# A nanobody against a Bacteroidota secretion sorting domain

A histidine on one of the target's strands, with a lysine as its neighbor, sits among side chains from both the framework and the loops of the starting nanobody (VHH). The target is a secretion system C-terminal sorting domain-containing protein from Bacteroidota, possibly just one domain of it. All structures here are computer models, and all effects on binding are predicted from them rather than measured.

Target sequence: MVRISIFDLENDLLEQGLSSDHSDNSMLEIYPNPTSSSIRIKNLFSTFEQSAFILYDMTGRVVMKHQIPNGIFTFELDLGMLANGVYQLQIRTANTLQTRKIILEH

Starting nanobody: DVQLVESGGGLVQAGGSLGLSCAASGTFGRSLAMGWYRQAPGKQREMVATSFVAGGTLYADSAKGRFTISRDNAKNTVYLQMNSLKPEDTAVYYCNYREAVSGWDGNQYWGQGTQVTVSS

Predicted starting complex, target first:
Amino acid sequence: MVRISIFDLENDLLEQGLSSDHSDNSMLEIYPNPTSSSIRIKNLFSTFEQSAFILYDMTGRVVMKHQIPNGIFTFELDLGMLANGVYQLQIRTANTLQTRKIILEH
Amino acid sequence: DVQLVESGGGLVQAGGSLGLSCAASGTFGRSLAMGWYRQAPGKQREMVATSFVAGGTLYADSAKGRFTISRDNAKNTVYLQMNSLKPEDTAVYYCNYREAVSGWDGNQYWGQGTQVTVSS
Repeated sequence: MVRISIFDLENDLLEQGLSSDHSDNSMLEIYPNPTSSSIRIKNLFSTFEQSAFILYDMTGRVVMKHQIPNGIFTFELDLGMLANGVYQLQIRTANTLQTRKIILEH
Repeated sequence: DVQLVESGGGLVQAGGSLGLSCAASGTFGRSLAMGWYRQAPGKQREMVATSFVAGGTLYADSAKGRFTISRDNAKNTVYLQMNSLKPEDTAVYYCNYREAVSGWDGNQYWGQGTQVTVSS
């Protein structure tokens, strides 16, 4: 079971990273975006722990969902067989929930 | 209920190849994914590869470039082609079936496992 408490940690981290971003969480880098095939998700300051992702298509349907292995800083999703379009990627860690728009054009 | 039947395991020399298959049957909800996990003695079960019905895939770092997951949706079957096998790939390989449910929850089903042994 994963519990998420995001406000205290995100406020501290967002204040440190406000100069680099709007409302995005600066703890994750996701690239390339747009992508023609794969994206890499990198946790900048810590390993993924008790973490998972969901990828939704434009209709809100879950198209990918999985736990992220503990102890890694980065993982890759291969989107090359998905239809072109816009997707919403949610990443849940023990303390945060982050959502990013992913653009797939191949 | 879902039944998953793995096949294709066995003994192979390092550098060799093996193909695994897993067929799903029974009554279950809409499919999200099928995939392969493995468990070596004394270690936790780990994901090897997952193929999503919509077309995405996920590979463990240890499998990238050597293993290829594929699927036949008409047969509810997933395959794992394993090339360039190493002794550290020795494990029981389990088929996994995931139901499509919105949000973080969802049913998973597991096969009985098939042994893969890679000799040095």

Numbering runs sequentially along each chain and follows no antibody scheme. The histidine is target H66, contacted by binder Y37, M47, T50, L58 and R98. The binder's CDR2 lies along target V63, M64 and K65 and reaches D78, while its CDR3 hydrogen-bonds to K65 and lays W104 across target F53, I54 and R92. Each step changes the parent sequence, meaning the best design so far, and is compared with it.

## Step 1: G55W

G55W, in CDR2, is computed to be strongly unfavorable. The glycine only grazes target M81 and L82, and with tryptophan the model finds no reliable binding arrangement. The loop may lack room for an indole, or may need glycine's backbone freedom.

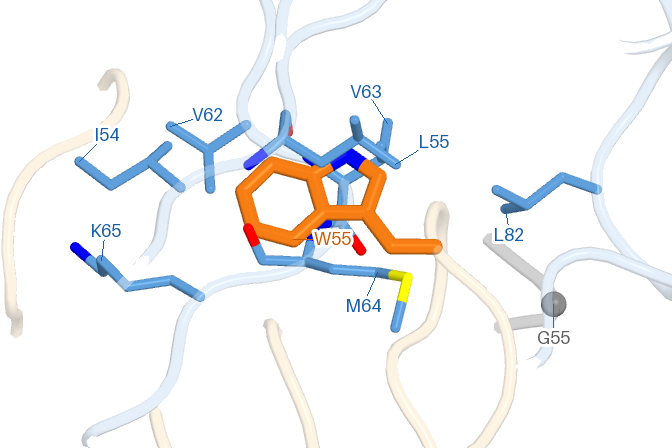
G55W laid onto the parent's pose near target V63, M64 and L82, with the old side chain gray, the new one orange and target residues blue. Here and below, any dashes link polar atoms that lie close in one sampled model; the description keeps to bonds found in a majority of the models.

## Step 2: F52R and G55M

Together, the CDR2 changes F52R and G55M are computed to be highly unfavorable. Binder F52 rests against target M64 and K65 in the parent, whereas the variant cannot be placed with confidence. Arginine brings positive charge toward a lysine, and methionine adds bulk at the glycine, so either could be responsible.

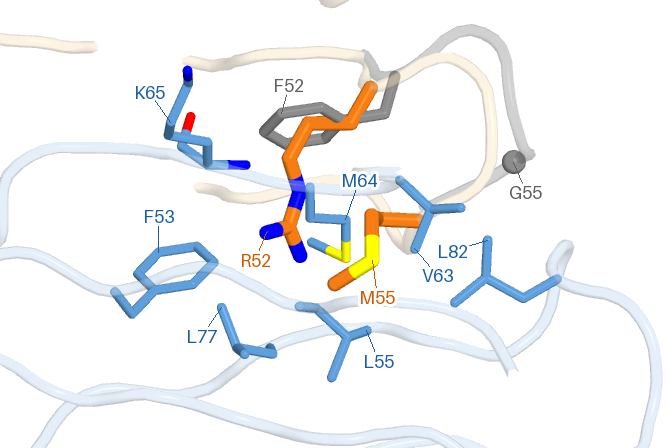
F52R and G55M overlaid on the parent's pose, with target M64, K65 and L82.

## Step 3: F52Y and G106D

F52Y in CDR2 with G106D in CDR3 is computed to be favorable. Tyrosine keeps the ring's contact with target M64 and K65 and adds a hydrogen bond to the K65 backbone. Position 106, previously without a lasting contact, now forms a salt bridge with the same lysine.

These gains appear to outweigh looser contact between binder T50 and target H66 and the loss of binder V101's backbone bond to K65. The credit cannot be divided, and both changes enter the parent sequence.

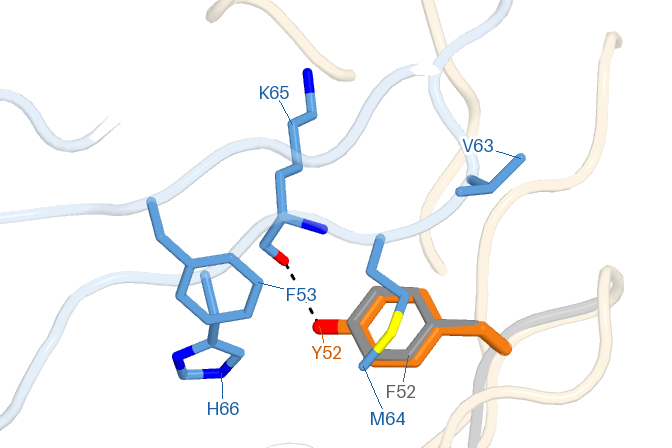
F52Y beside target M64, K65 and H66.

## Step 4: T50V

The computed effect of T50V, in CDR2, is favorable. Valine swaps threonine's hydroxyl for a methyl, yet both residues merely brush target H66, so the contacts do not explain the gain. V50 is carried forward.

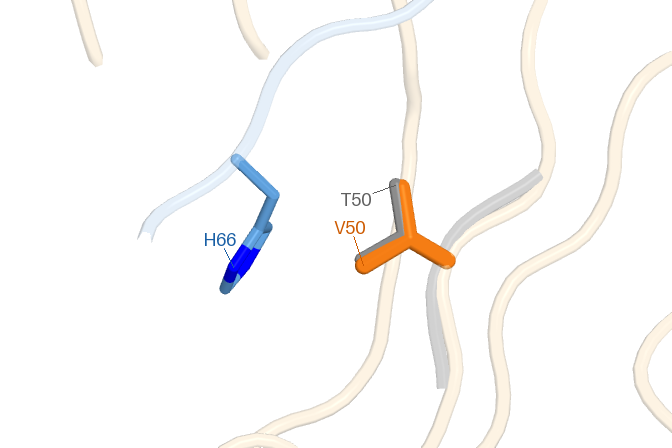
T50V next to target H66.

## Step 5: G55W and G103I

Combining G55W in CDR2 with G103I in CDR3 is computed to be very unfavorable. The parent's G55 skims target M81 and L82, and its G103 makes a backbone hydrogen bond to target K65. The variant has no dependable pose. G55W was already damaging alone, so this says little about isoleucine at 103.

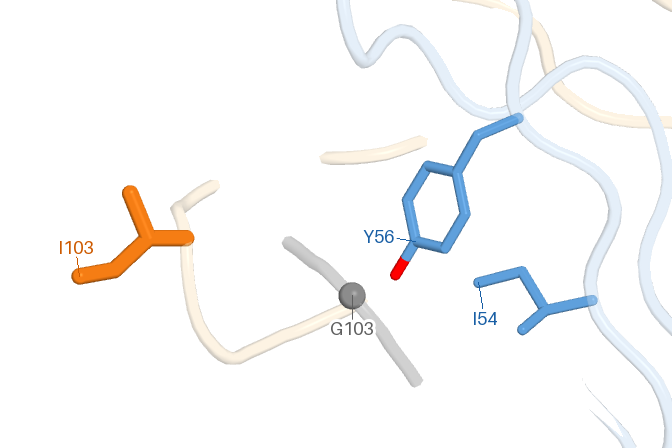
G103I superimposed on the parent's pose near target I54 and Y56.

## Step 6: Y52W

Y52W is computed to be strongly unfavorable. Tyrosine lies against target M64 and K65 and bonds to the K65 backbone, but tryptophan leaves the complex unresolved. Since phenylalanine is accommodated without a hydroxyl, the larger ring is a likelier cause than the missing bond.

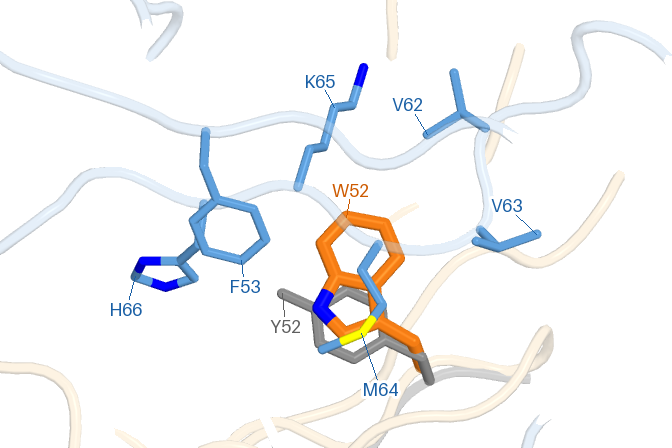
Y52W laid onto the parent's pose beside target V63, M64, K65 and H66.

## Step 7: Y52T and D105V

For Y52T with the CDR3 change D105V, the computed result is sharply unfavorable. In the parent, both positions hydrogen-bond to target K65, D105 through its backbone. No convincing complex forms in the variant's model. Threonine is probably too short to replace the ring against target M64, although valine could also disturb CDR3.

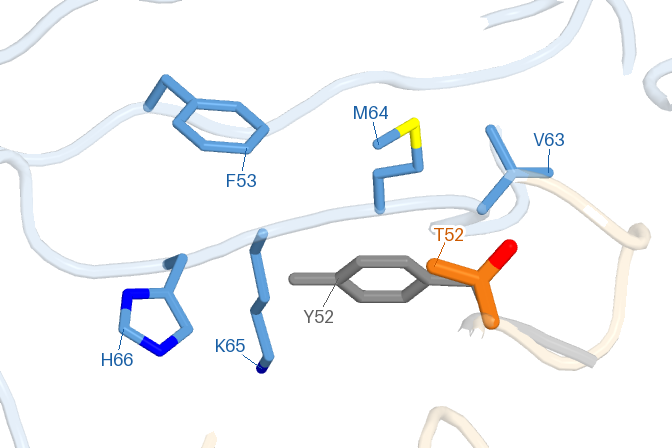
Y52T overlaid on the parent's pose, with target M64, K65 and H66.

## Step 8: D105N

D105N is computed to be neutral. Asparagine keeps the backbone hydrogen bond to target K65, which suggests that the charge at 105 matters little. The parent retains D105.

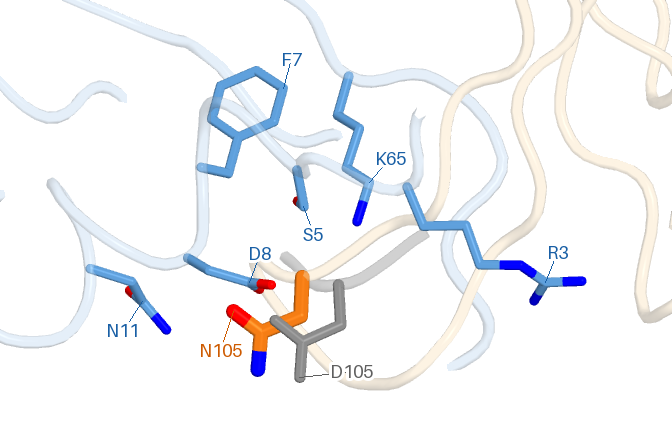
D105N with target K65 and nearby R3, D8 and N11.

## Step 9: T57V

T57V, in CDR2, makes essentially no computed difference. Threonine and valine both pair with target D78 backbone to backbone, a bond that needs no side-chain hydroxyl. The change is not kept.

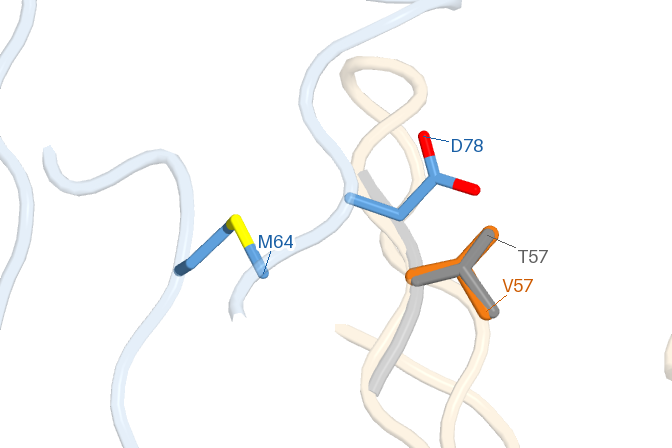
T57V near target M64 and D78.

## Step 10: W104D

W104D, in CDR3, is computed to be about neutral. Tryptophan covers target A52, F53, I54 and R92. Aspartate keeps only I54 as a packing partner, but forms a salt bridge with R92 and a backbone hydrogen bond to K65.

Binder L32 gains contact with target V63, while binder G103 and D105 lose their backbone bonds to K65. An ion pair seems to roughly repay the lost aromatic surface. The parent keeps W104.

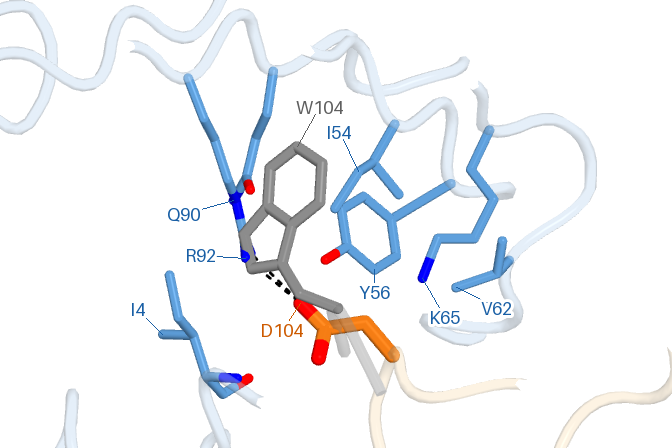
W104D among target I54, Y56, K65 and R92.

## Step 11: T57I, A100L and W104D

T57I in CDR2, joined by A100L and W104D in CDR3, is computed to be favorable. Isoleucine preserves the backbone pairing with target D78 and also leans against that residue. Leucine reaches target V62, with which alanine had no stable contact. D104 again engages target I54, K65 and R92, and now hydrogen-bonds to Y56 too.

Binder L32 loses its hold on V62, and G103 and D105 give up their bonds to K65. As W104D alone was neutral, the added hydrophobic contacts plausibly help, but no single change can be credited. All three join the parent sequence.

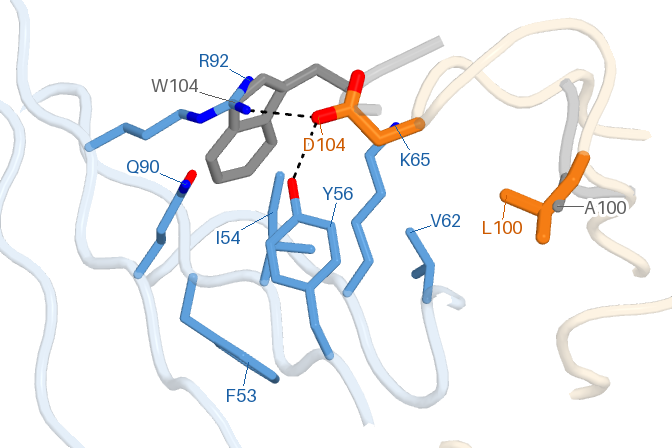
W104D and A100L with target I54, Y56, V62, K65 and R92.

## Step 12: A54S

The CDR2 change A54S leaves computed binding about the same. Serine keeps alanine's contact with target V63 and adds a hydrogen bond to its backbone, which may only offset the cost of taking a hydroxyl out of water. Binder A54 stays.

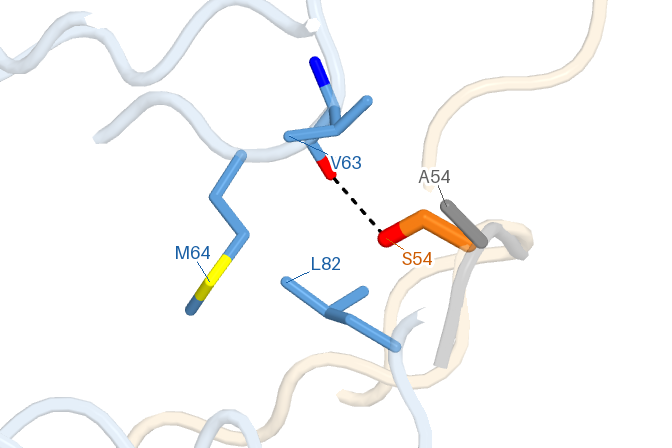
A54S beside target V63, M64 and L82.

## Step 13: Y52F and D104Y

Y52F plus D104Y is computed to be highly unfavorable, and the variant has no trustworthy pose. The changes remove the hydroxyl of binder Y52, at the target K65 backbone, and the carboxylate that engages target Y56 and R92. The starting design accommodates F52 and an aromatic residue at 104, so the trouble may lie in the combination or in the altered CDR3.

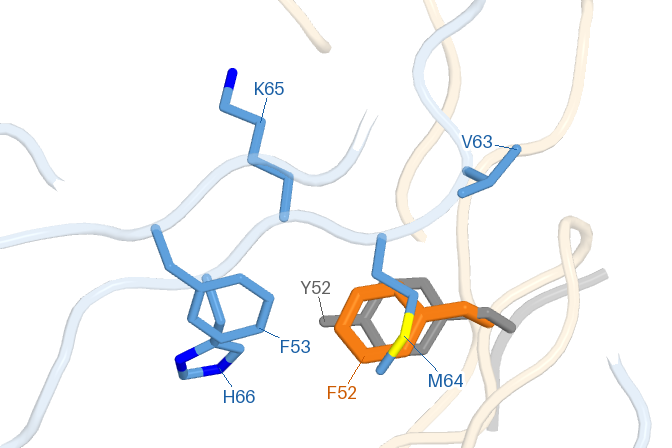
Y52F placed onto the parent's pose near target M64, K65 and H66.

## Step 14: L32D, Y52S and L58T

L32D in CDR1, with Y52S and L58T in CDR2, is computed to be very unfavorable. The nanobody adopts a different pose. Position 32 loses its light contact with target V62, V63 and K65. Position 52 leaves target M64 and K65 for F45 and S46, and position 58 leaves target F53 and H66 to hydrogen-bond with T47 and E49. Replacing three largely hydrophobic side chains with small polar ones probably removes too much of what holds the original site.

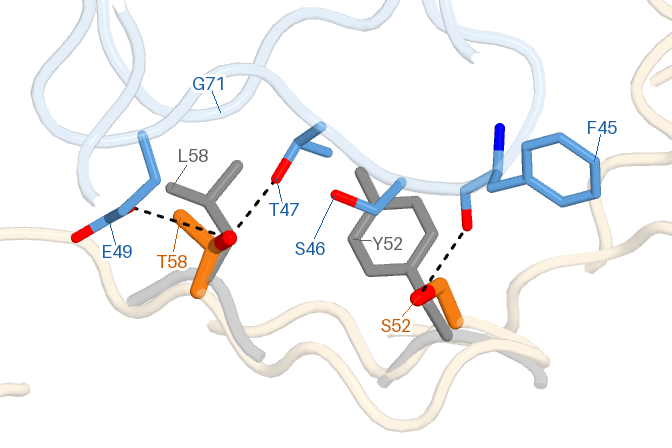
L58T and Y52S, with the old binder laid onto the new pose near target F45, S46, T47 and E49.

## Step 15: G56S and D104E

The CDR2 change G56S, paired with D104E, is computed to be strongly unfavorable. Serine presses against target M64, L79 and L82, where glycine only grazed M64, D78 and L82. Glutamate retains the backbone bond to target K65 but loses I54, Y56 and the R92 salt bridge, and binder L100 slips off target V62. The longer acid may fit poorly, or serine may shift the whole binder.

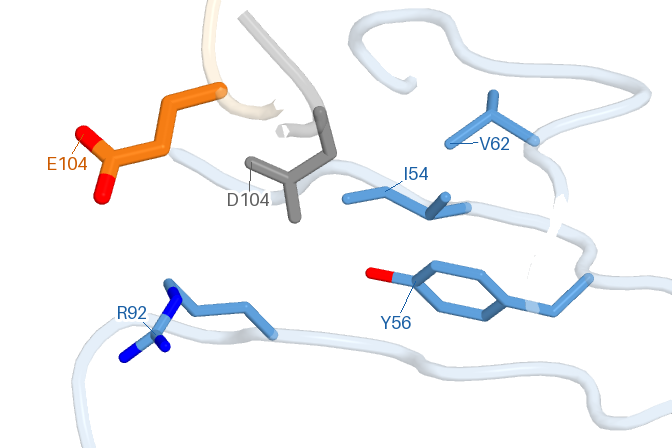
D104E with target I54, Y56, V62 and R92.

## Step 16: I57L and L58R

With I57L and L58R, the computed outcome is heavily unfavorable. The parent's I57 pairs with target D78 and its L58 nestles against target F53 and H66, but the variant cannot be docked reliably. A charged arginine in that aromatic niche is the more obvious suspect, though leucine also removes the β-branching shared by every residue tolerated at 57.

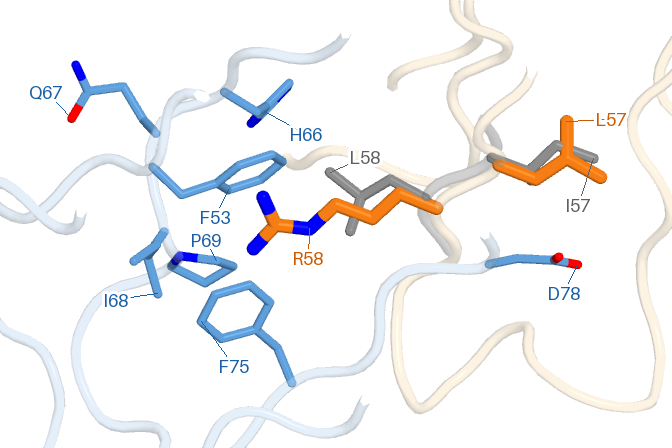
L58R and I57L overlaid on the parent's pose, with target F53, H66 and D78.

## Step 17: L58R, R98L and D104K

L58R, combined with R98L and D104K in CDR3, is computed to be very unfavorable. No credible pose remains. The changes disturb the contact of binder L58 with target F53 and H66, remove R98's hydrogen bond to H66, and turn the partner of target R92 from negative to positive. Charge repulsion is plausible, but L58R is shared with the previous step and could suffice.

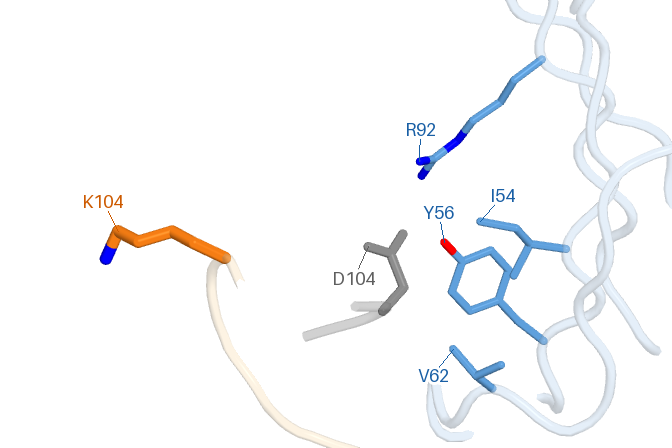
D104K laid onto the parent's pose near target I54, Y56 and R92.

## Step 18: G56S and D106S

G56S with D106S is computed to be sharply unfavorable. S56 again sits against target M64, L79 and L82, while S106 trades the salt bridge with target K65 for a glancing contact. Binder I57 loses its packing against target D78, the salt bridge from D104 to target R92 breaks, and binder R30 approaches the like-charged target R61. Both G56S variants lose the R92 bridge, hinting that a side chain at 56 displaces the binder, though the change is never tested alone.

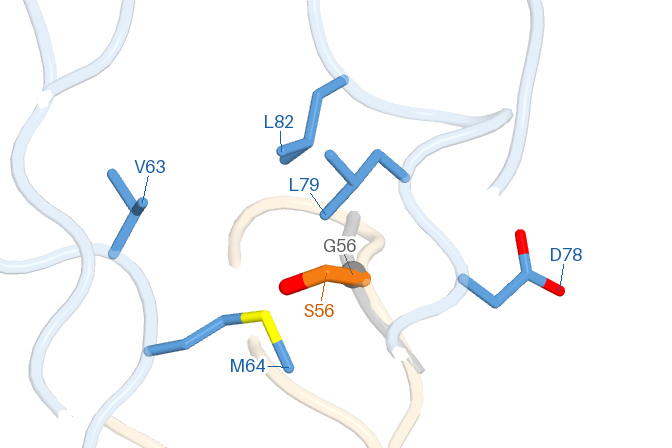
G56S among target M64, D78, L79 and L82.

## Step 19: R98Y

R98Y is computed to have little net effect. Arginine's hydrogen bond to target H66 gives way to a faint contact with K65. Binder L32 gains target V62 and V63, while L100 loses V62 and D104 loses its bonds to Y56 and K65. These shifts apparently balance, and R98 remains.

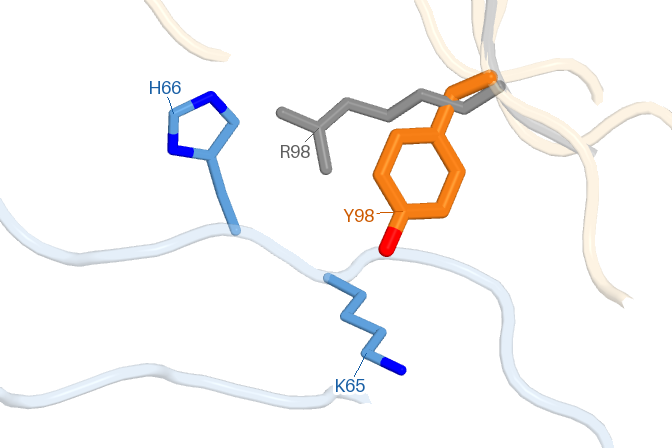
R98Y beside target K65 and H66.

## The resulting design

The best design comes from step 11 and carries T50V, F52Y, T57I, A100L, W104D and G106D. It is computed to be far more favorable than the start, with a confidently modelled interface.

Final nanobody: DVQLVESGGGLVQAGGSLGLSCAASGTFGRSLAMGWYRQAPGKQREMVAVSYVAGGILYADSAKGRFTISRDNAKNTVYLQMNSLKPEDTAVYYCNYRELVSGDDDNQYWGQGTQVTVSS

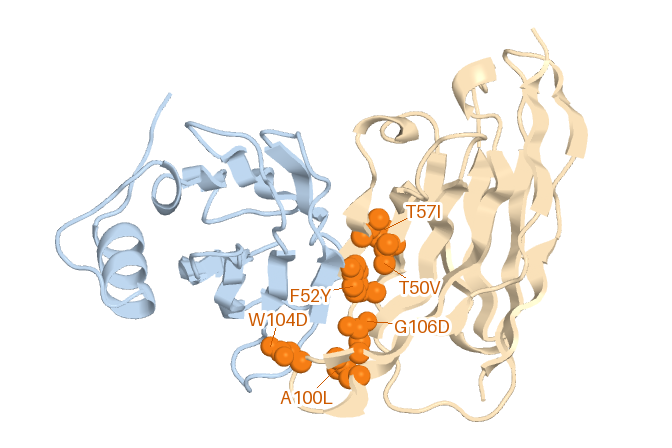
The whole final complex, with the target pale blue, the binder pale orange and the side chains that differ from the start as orange spheres.

## What this target wants

The predictions favor a binder centered on target M64, K65 and H66. Binder position 52 suits a six-membered aromatic ring, with tyrosine also bonding to the K65 backbone. Aspartates at 106 and 104 pair with target K65 and R92, although tryptophan at 104 does about as well when compared directly. Binder Y37, M47, L58 and R98 surround H66, with R98 replaceable, and framework K64 pairs with target E76.

Around this center, the models favor valine at 50, a small residue at 54 against target V63, and, in combination, isoleucine at 57 against target D78 and leucine at 100 against target V62.

They argue against tryptophan at 52 or 55. With less certainty, because the changes came in groups, they favor keeping glycine at 56 and avoiding small polar residues at 52, positive charge at 52, 58 or 104, and glutamate or tyrosine in place of D104.